Antibody Fv designs against an S1 RNA-binding domain-containing protein

The target is an S1 RNA-binding domain-containing protein from Coprobacillaceae.

Target sequence: MEHRVKVGDIIDVTITGIQPYGAFASLPDHSSGLIHISEISDKFVRSVESFVHVGESIRVKVIDIDEVTHQAKLSLKAMHSAKESTKRA

Starting Fv, with VH and VL each numbered sequentially: VH: QVQLVQSGAEVKKPGASVKVSCKASGYNFTKHPIHWVRQAPGQGLEWMGWILFLFNIKNYAQKFQGRVTMTRDTSISTAYMELSRLRSDDTAVYYCARLVESGPWEDGDDKDYWGQGTLVTVSS VL: DIQMTQSPSSLSASVGDRVTITCRASQSISSYLNWYQQKPGKAPKLLIYAASKLDSGVPSRFSGSGSGTDFTLTISSLQPEDFATYYCQQDDTISYTFGQGTKVEIK

Here is the predicted structure of the unmutated complex.
Amino acid sequence: MEHRVKVGDIIDVTITGIQPYGAFASLPDHSSGLIHISEISDKFVRSVESFVHVGESIRVKVIDIDEVTHQAKLSLKAMHSAKESTKRA
Amino acid sequence: QVQLVQSGAEVKKPGASVKVSCKASGYNFTKHPIHWVRQAPGQGLEWMGWILFLFNIKNYAQKFQGRVTMTRDTSISTAYMELSRLRSDDTAVYYCARLVESGPWEDGDDKDYWGQGTLVTVSS
Amino acid sequence: DIQMTQSPSSLSASVGDRVTITCRASQSISSYLNWYQQKPGKAPKLLIYAASKLDSGVPSRFSGSGSGTDFTLTISSLQPEDFATYYCQQDDTISYTFGQGTKVEIK
């Protein structure tokens, strides 16, 4: 069995589906996850489609794991918020 | 075969609560929200909200904020809608539905699926 | 929530007539608009999704057009089985909205 992802992991995922509320992805351990629309950006996100595309590989942080399905809740904004707050040289 | 099967009709008094169930089968129910839509006699369709089984993610219509609670039990593929502080104008048929999803999917299904409806009658 | 306003609220037409129903959104919803048909005593049935795409099994006399805020459902030649109420519905945002409906009566 592959190493199971856990909360706090930073991983690359592949987008498998896009909906108004978020994007579904496949994870390296062959589980699935969801990037909720609130986790895409700190700015207002009008459309999930303008940020991600099916088949795209993106780096995300695991912020929760569903105990019943073992599927992951993923955050893209956690990867970008620190960069924006520190961009002054 | 996609099926959404709802609990039976209910008669309630004003001020009570009602909880309607919707059992999903025939598809991967964790990836598709269950929507709740009601229709009062002779009236139009009124969207109440949706719940996604995965992470118990939900969104309610503004009108029903504070009175509606959507829950689910993933182990039995069942979604629930509870409406509290019932009034006579809450008398309606309540539908659960998997509505069409226009967004891109690797293997998306572009059909809608509706439960049979649950009549809730609120009378003094 | 996005308001969806249908026009007209009802209409009466003869078999063979061209029927046009409009739907206006309170803000742009791109092409994320669906059309439903509902007959008395039945659950709604999807006709058109993404503004203009016909659901499978729906007769070609039904068509949808529009984008942004203004959308149209057209029945090119009304048939007796088209007596129903029609609803538009937006799925651009996480809070879905139905229009108030348009009742089509066969004269």
């Amino acid at each position: 069995m592959e190493h199971r992802v856990k909360v706090g992991d930073i991983i690359d995922v592949t987008i498998t589906g896009i909906q108004p509320y978020g994007a579904f992805a496949s994870l390296p351990d062959h589980s699935s996850g969801l990037i909720h629309i609130s986790e895409i950006s700190d700015k207002f996100v009008r459309s999930v489609e303008s940020f991600v595309h099916v088949g795209e590989s993106i780096r995300v942080k695991v912020i929760d794991i569903d105990e019943v399905t073992h599927q992951a809740k993923l955050s893209l904004k956690a990867m970008h918020s620190a960069k924006e707050s520190t961009k002054r040289a | 075969q996609v099926q959404l099967v709802q609990s039976g009709a209910e008669v309630k008094k004003p001020g009570a609560s009602v909880k309607v169930s919707c059992k999903a089968s025939g598809y991967n129910f964790t990836k598709h929200p269950i929507h709740w839509v009601r229709q009062a006699p002779g009236q139009g369709l009124e969207w109440m909200g949706w719940i996604l089984f995965l992470f118990n993610i939900k969104n309610y219509a503004q009108k029903f904020q504070g009175r509606v609670t959507m829950t689910r039990d993933t182990s039995i593929s069942t979604a629930y809608m509870e409406l509290s502080r019932l009034r006579s104008d809450d008398t309606a048929v309540y539908y659960c539905a998997r509505l069409v999803e226009s967004g891109p999917w690797e293997d998306g299904d572009d059909k809608d699926y509706w439960g049979q409806g649950t009549l809730v009658t609120v009378s003094s | 929530d996005i308001q969806m306003t249908q026009s007209p609220s009802s209409l009466s037409a003869s078999v063979g007539d061209r029927v046009t129903i409009t739907c206006r959104a309170s803000q742009s919803i791109s092409s994320y608009l669906n059309w439903y048909q509902q007959k008395p005593g039945k659950a709604p049935k999807l006709l058109i999704y993404a503004a203009s795409k016909l659901d499978s099994g729906v007769p070609s006399r039904f068509s949808g057009s529009g984008s942004g805020t203004d959308f149209t459902l057209t029945i090119s030649s009304l048939q007796p089985e088209d007596f129903a109420t029609y609803y538009c519905q937006q799925d651009d945002t996480i809070s879905y909205t139905f229009g108030q409906g348009t009742k089509v009566e066969i004269k």

All structures here are computed rather than measured, so every effect on binding should be read as a prediction.

Design 1. Introduced into the starting binder, VH glutamate 101 to proline is a predicted improvement for binding. Glu101, in CDR-H3, packs against target Gln19, whereas the proline only grazes it. VL Ser28 and Asp92 also lose their hydrogen bond and salt bridge, respectively, to target Arg46, so the contacts do not explain the gain. Proline restricts its own backbone and may hold the loop in a shape suited to the target. This variant becomes the working design.

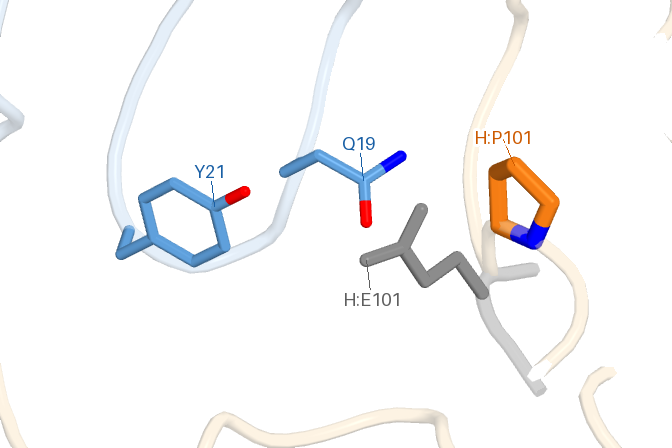
VH glutamate 101 to proline near target Gln19 and Tyr21, with the old side chain gray, the new one orange and target residues blue. Only one of the repeated predictions is pictured each time, with dashes for its possible hydrogen bonds; the text counts only contacts that most of the models share.

Design 2. Once VH glycine 103 to tyrosine and VH tryptophan 105 to arginine are made, the binder is expected to grip the target far more loosely than the working design does. Tyr103 packs against target Ile18, Gln19 and Pro20, where the glycine makes little contact. Arg105, however, finds no stable partner, while the tryptophan lies against target Gly17, Gln19 and Phe24. VH Pro104 loses its backbone hydrogen bond to target Ile18, and VH Leu52 leaves Phe24. Lost aromatic packing and a disturbed CDR-H3 are both plausible causes, and the two mutations cannot be judged separately. Neither is kept.

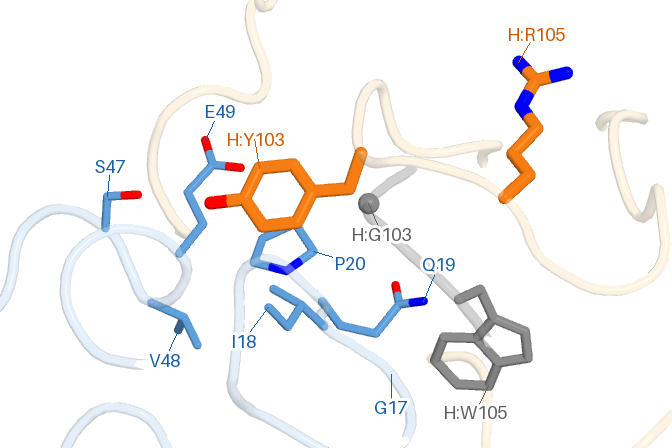
VH glycine 103 to tyrosine and tryptophan 105 to arginine, with target Gly17, Ile18, Gln19, Pro20 and Glu49.

Design 3. With VH lysine 31 to isoleucine, the modeled hold of the binder on the target tightens. Both side chains pack against target Phe24 from CDR-H1. Isoleucine probably suits the aromatic ring better because it offers a compact nonpolar surface, without lysine's charge or flexibility. Although VH Leu54 loses contact with target Asp66, the mutation joins Pro101 in the working design.

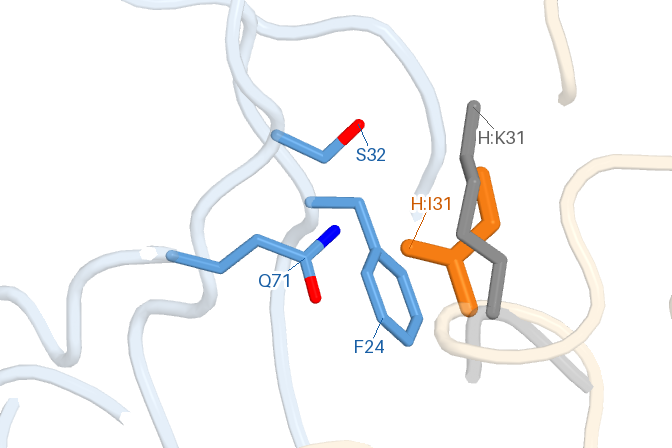
VH lysine 31 to isoleucine beside target Phe24, Ser32 and Gln71.

Design 4. If we introduce VH isoleucine 31 to valine, the prediction is looser binding. Valine still meets target Phe24 and keeps the branch at the β-carbon, but it is one carbon smaller. It probably covers the ring less fully. Ile31 stays.

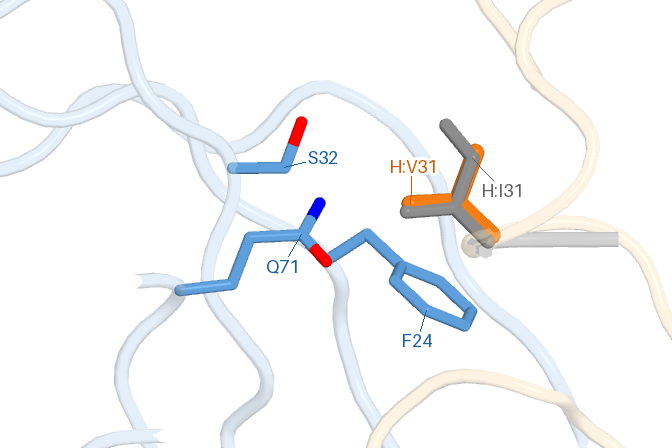
VH isoleucine 31 to valine, shown with target Phe24, Ser32 and Gln71.

Design 5. For the VH isoleucine 31 to leucine variant, predicted binding to the target deteriorates. Leucine also packs on target Phe24 and matches isoleucine in size, but it branches one carbon farther from the backbone. Taken with the valine result, this suggests that the site is sensitive to shape as well as volume. Isoleucine is again retained.

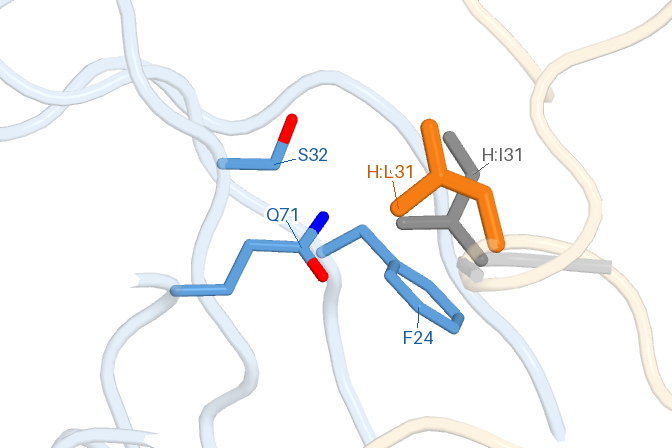
VH isoleucine 31 to leucine, with target Phe24, Ser32 and Gln71.

Design 6. Introduced into the working design, VH threonine 30 to leucine is a large predicted setback for binding. This CDR-H1 threonine both packs against target Gln71 and hydrogen-bonds to it. Leucine preserves the packing but has no hydroxyl for the bond, which may leave the glutamine's amide poorly satisfied. VH Leu54 gains contact with target Phe24, while framework VH Thr74 loses target Val68. The mutation is dropped.

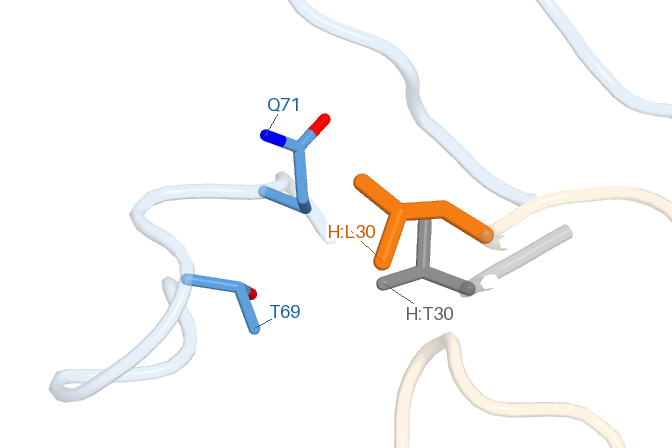
VH threonine 30 to leucine near target Thr69 and Gln71.

Design 7. Once VH leucine 54 to tyrosine is made, the binder is predicted to grip much more loosely than the working design. Leu54, in CDR-H2, rests on target Gln71. Tyrosine extends the packing to target Gly33, Leu34 and Ala72, and hydrogen-bonds to the backbone of those residues and of Ser32. These richer contacts do not account for the loss, though fitting a large polar ring against the target's strands may carry a cost. Leu54 remains.

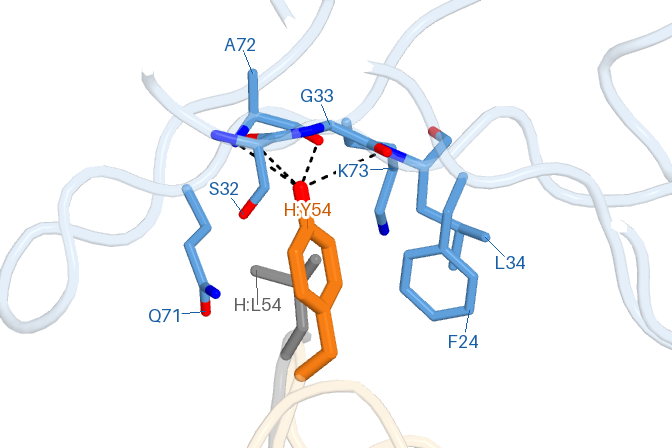
VH leucine 54 to tyrosine among target Ser32, Gly33, Leu34, Gln71 and Ala72.

Design 8. With VH glycine 103 to asparagine, the computed hold on the target loosens. Glycine only brushes target Ile18 and Gln19, whereas asparagine hydrogen-bonds to the Ile18 backbone and to target Glu49, and uses its own backbone to bond to Gln19. VH Ile57 and Ser102 gain packing on target His36 and Pro20, respectively. In exchange, the bonds from Ser102 to Gln19 and from VH Pro104 to Ile18 disappear, as does the packing of VH Leu52 on target Phe24. The Ile18 bond is also lost in design 2, suggesting that a side chain here disturbs how the loop meets the strand. Glycine is kept.

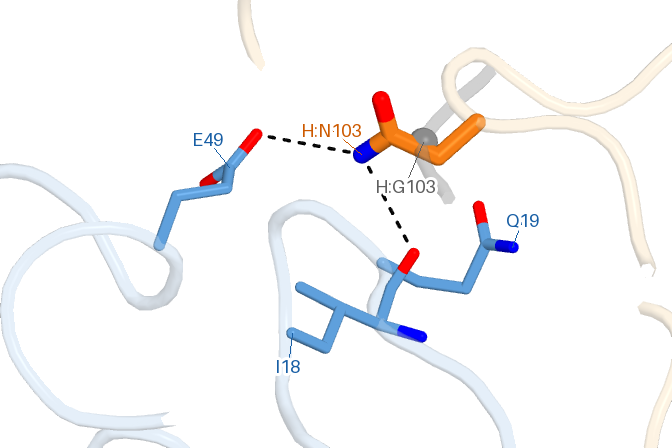
VH glycine 103 to asparagine with target Ile18, Gln19 and Glu49.

Design 9. If we introduce VH proline 104 to arginine, the models show much looser binding. Proline packs against target Ile18 and Glu49. Arginine keeps the backbone hydrogen bond to Ile18 and forms a salt bridge with Glu49, but gives up the packing. VH Glu106 gains contact with target Val54, and VH Ser102 loses its bond to target Gln19. The charge pair seems a poor exchange for a rigid ring that both fits the surface and shapes the loop. Pro104 stays.

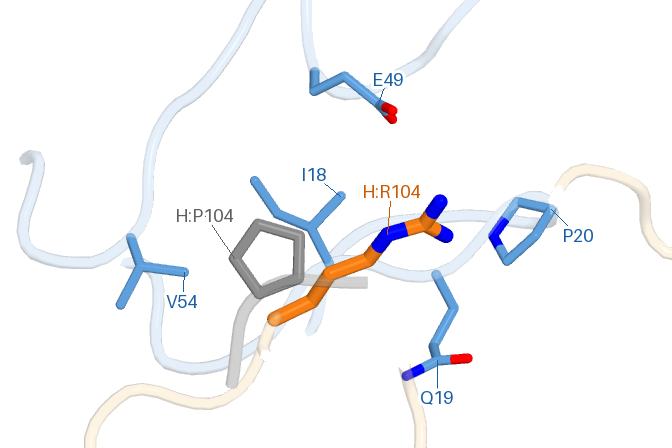
VH proline 104 to arginine beside target Ile18, Glu49 and Val54.

Design 10. For the variant combining VH leucine 52 to lysine and VH proline 104 to tyrosine, predicted binding deteriorates sharply. The complex cannot be modeled reliably, so no new contacts can be assigned. In the working design, Leu52 packs on target Phe24 and Pro104 sits against target Ile18 and Glu49. A charge at the first site or a bulky ring at the second could be disruptive, and the blame cannot be divided. Both mutations are discarded.

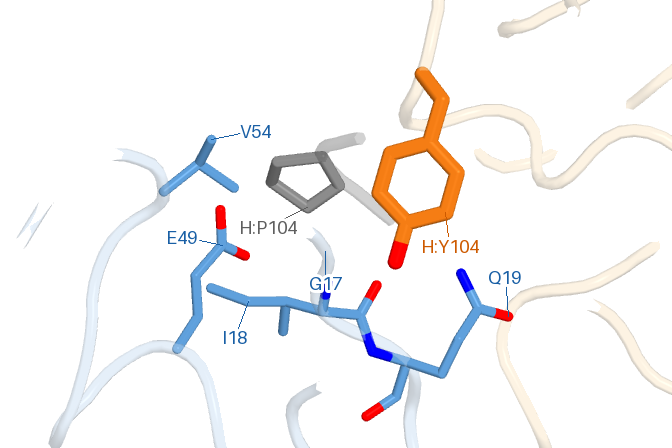
VH proline 104 to tyrosine, laid onto the earlier design's pose, with target Ile18, Glu49 and Val54.

Design 11. Introduced into this binder, VH phenylalanine 55 to tyrosine is a major setback for predicted binding. From CDR-H2, Phe55 packs across target Asp64, Ile65, Asp66, Gln71, Ala72 and Lys73. Tyrosine keeps only Lys73 of these, moving onto target Leu34 and His36 and hydrogen-bonding to the backbone of target Leu34 and Leu74. CDR-H1 picks up contacts, while VH Leu52, Ser102 and Pro104 lose some. The added hydroxyl appears to draw the ring out of its seat and shift the wider interface. Phenylalanine is retained.

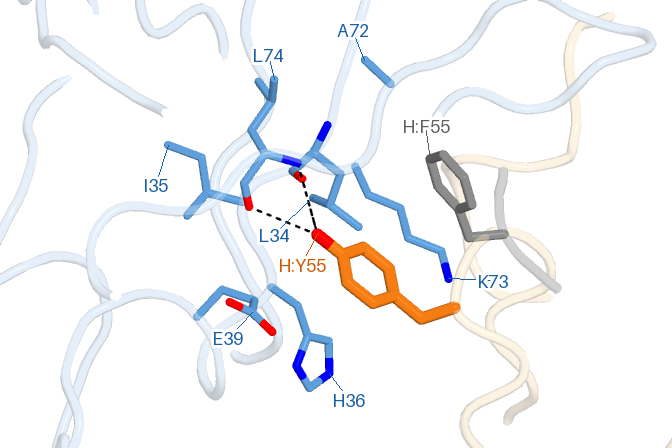
VH phenylalanine 55 to tyrosine with target Leu34, His36, Lys73 and Leu74.

Design 12. Once VH serine 102 to glutamate is made, the expected grip is far looser than that of the working design. Serine hydrogen-bonds to target Gln19, while glutamate makes only glancing contact with Gln19 and Pro20. VH Pro104 also trades target Glu49 for Val54. The longer, charged side chain probably cannot reproduce serine's short-range bond. The mutation is not adopted.

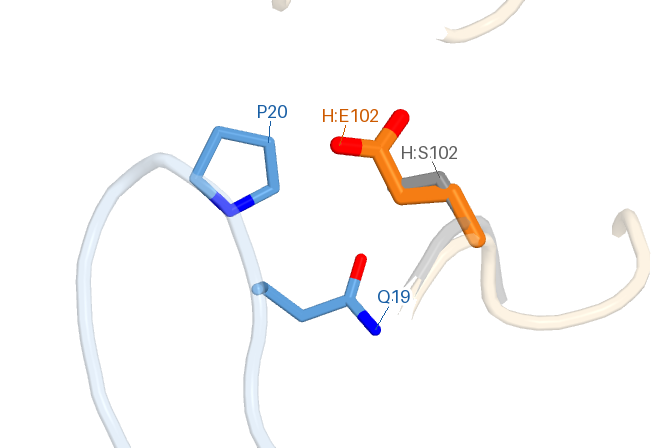
VH serine 102 to glutamate next to target Gln19 and Pro20.

Design 13. With VH leucine 54 to histidine, the predicted hold loosens greatly. The models settle on no dependable arrangement, so nothing can be said about what replaces leucine's packing on target Gln71. Like tyrosine, histidine puts a flat polar ring where an aliphatic side chain sits, and may fit poorly. Leu54 is kept.

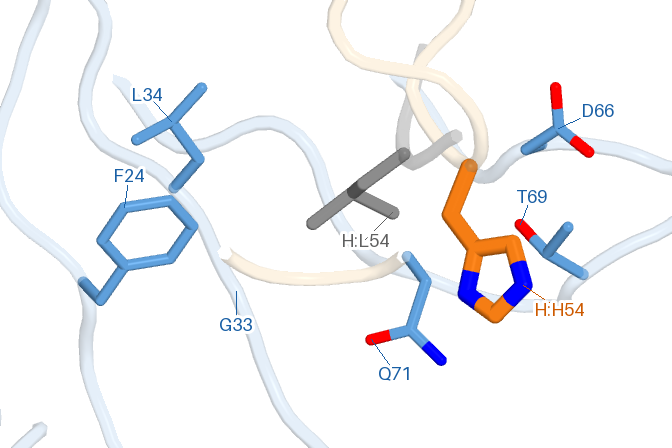
VH leucine 54 to histidine with target Phe24, Gly33, Leu34 and Gln71.

Design 14. If we introduce VH leucine 54 to isoleucine, the forecast is much looser binding. Isoleucine keeps the contact with target Gln71 and adds Gly33, while target Asp66 gains a hydrogen bond from the VH Phe55 backbone and a salt bridge with VH Arg72. The contacts give no clear reason for the decline. Since an isomer of leucine fares badly, as both rings do, the position seems to need leucine's particular shape. The working design is unchanged.

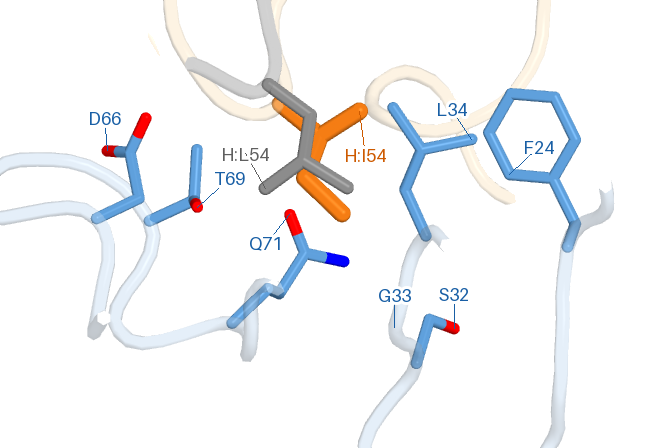
VH leucine 54 to isoleucine near target Gly33, Asp66 and Gln71.

Design 15. For the VH isoleucine 31 to alanine variant, modeled binding deteriorates steeply. Alanine still reaches target Phe24, and VH Ile57 and Ser102 gain packing on target His36 and Pro20, respectively. A lone methyl group offers little surface, however, and the loss exceeds that with valine or leucine. This fits a need for well-shaped nonpolar bulk against the ring. Ile31 remains.

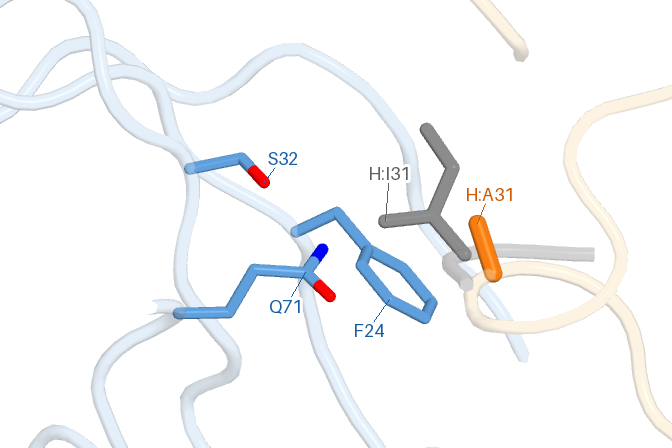
VH isoleucine 31 to alanine facing target Phe24, Ser32 and Gln71.

Design 16. Introduced into the working design, VH proline 101 to lysine is a predicted setback. Proline hardly meets target Gln19, whereas the backbones of Lys101 and VH Gly103 now hydrogen-bond to it. VH Ser102 loses its bond to Gln19, and VH Pro104 loses both its backbone bond and its packing with target Ile18, gaining Phe24. VH Ile57 also reaches target His36. Proline is thus favored over long side chains of either charge, consistent with a role in shaping the loop, and it stays.

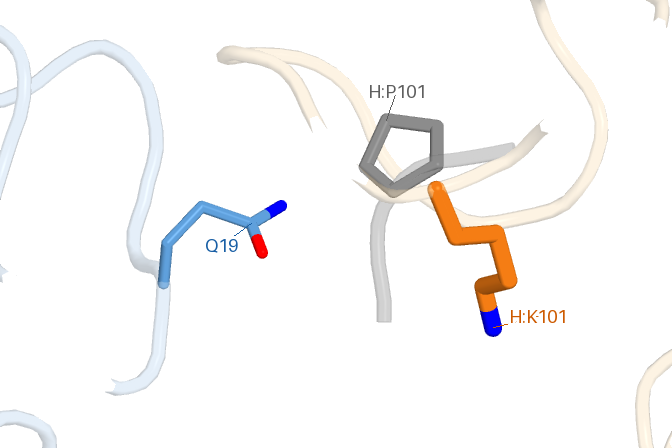
VH proline 101 to lysine beside target Gln19.

Design 17. Once VH proline 33 to glutamate and VL aspartate 55 to glutamate are made, the binder is predicted to grip more tightly than the working design. Pro33, in CDR-H1, only packs on target Tyr21. Glutamate keeps that packing and accepts hydrogen bonds from Tyr21 and target Gln19. The backbones of VH Ser102 and Gly103 also bond to Gln19, and VH Pro104 adds target Val54. VL position 55, in CDR-L2, makes no lasting target contact with either side chain. Glu33 is therefore the likelier source of the gain, although no variant isolates it. Both mutations are carried forward.

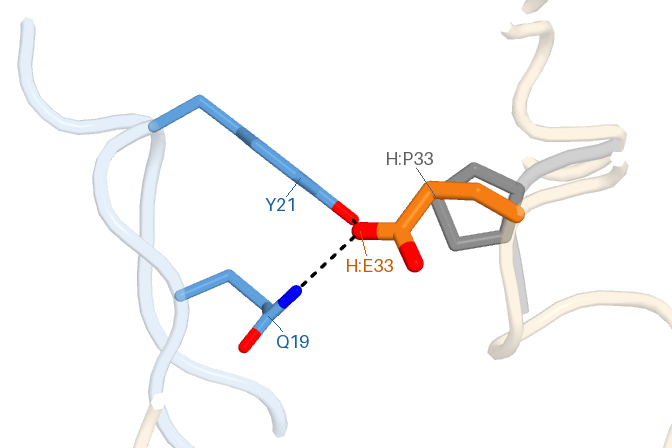
VH proline 33 to glutamate with target Gln19 and Tyr21.

Design 17 is the best overall, with a confidently modeled interface and much better predicted binding than the starting Fv. It carries VH Ile31, Glu33 and Pro101, together with VL Glu55.

Final sequence: VH: QVQLVQSGAEVKKPGASVKVSCKASGYNFTIHEIHWVRQAPGQGLEWMGWILFLFNIKNYAQKFQGRVTMTRDTSISTAYMELSRLRSDDTAVYYCARLVPSGPWEDGDDKDYWGQGTLVTVSS VL: DIQMTQSPSSLSASVGDRVTITCRASQSISSYLNWYQQKPGKAPKLLIYAASKLESGVPSRFSGSGSGTDFTLTISSLQPEDFATYYCQQDDTISYTFGQGTKVEIK

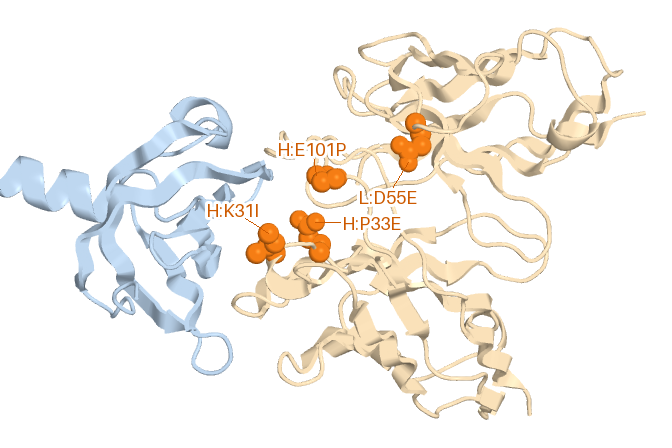
The whole final complex, with the target pale blue, the binder pale orange and side chains that differ from the start as orange spheres.

The predictions favor an interface carried mainly by VH. Target Phe24 is met by the nonpolar side chains of VH Ile31, Leu52 and Trp105, with isoleucine the best of the residues tried at position 31. Target Tyr21 packs against VH Trp50 and Leu52, and shares VH Glu33 with target Gln19 as a hydrogen-bond partner. VL contributes Ile94 against target Pro20.

Along the target strand from Thr16 to Gln19, the models favor a CDR-H3 that preserves its backbone pairing, VH Pro104 with Ile18 and VH Glu106 with Thr16. The preferred residues are rigid prolines at 101 and 104, a small hydrogen-bonding serine at 102 and glycine at 103. Around the target's Asp64 to Lys73 segment, they favor the hydroxyl of VH Thr30 and the shape of VH Leu54 against Gln71, with the unsubstituted ring of VH Phe55 alongside.

The predictions disfavor smaller or differently branched side chains at VH 31, loss of the hydrogen bond at 30, polar rings at 54 or 55, isoleucine at 54, and larger or charged replacements from 101 to 104. New hydrogen bonds and salt bridges often accompany weaker predicted binding here, and they look most promising when the existing packing and backbone pairing survive.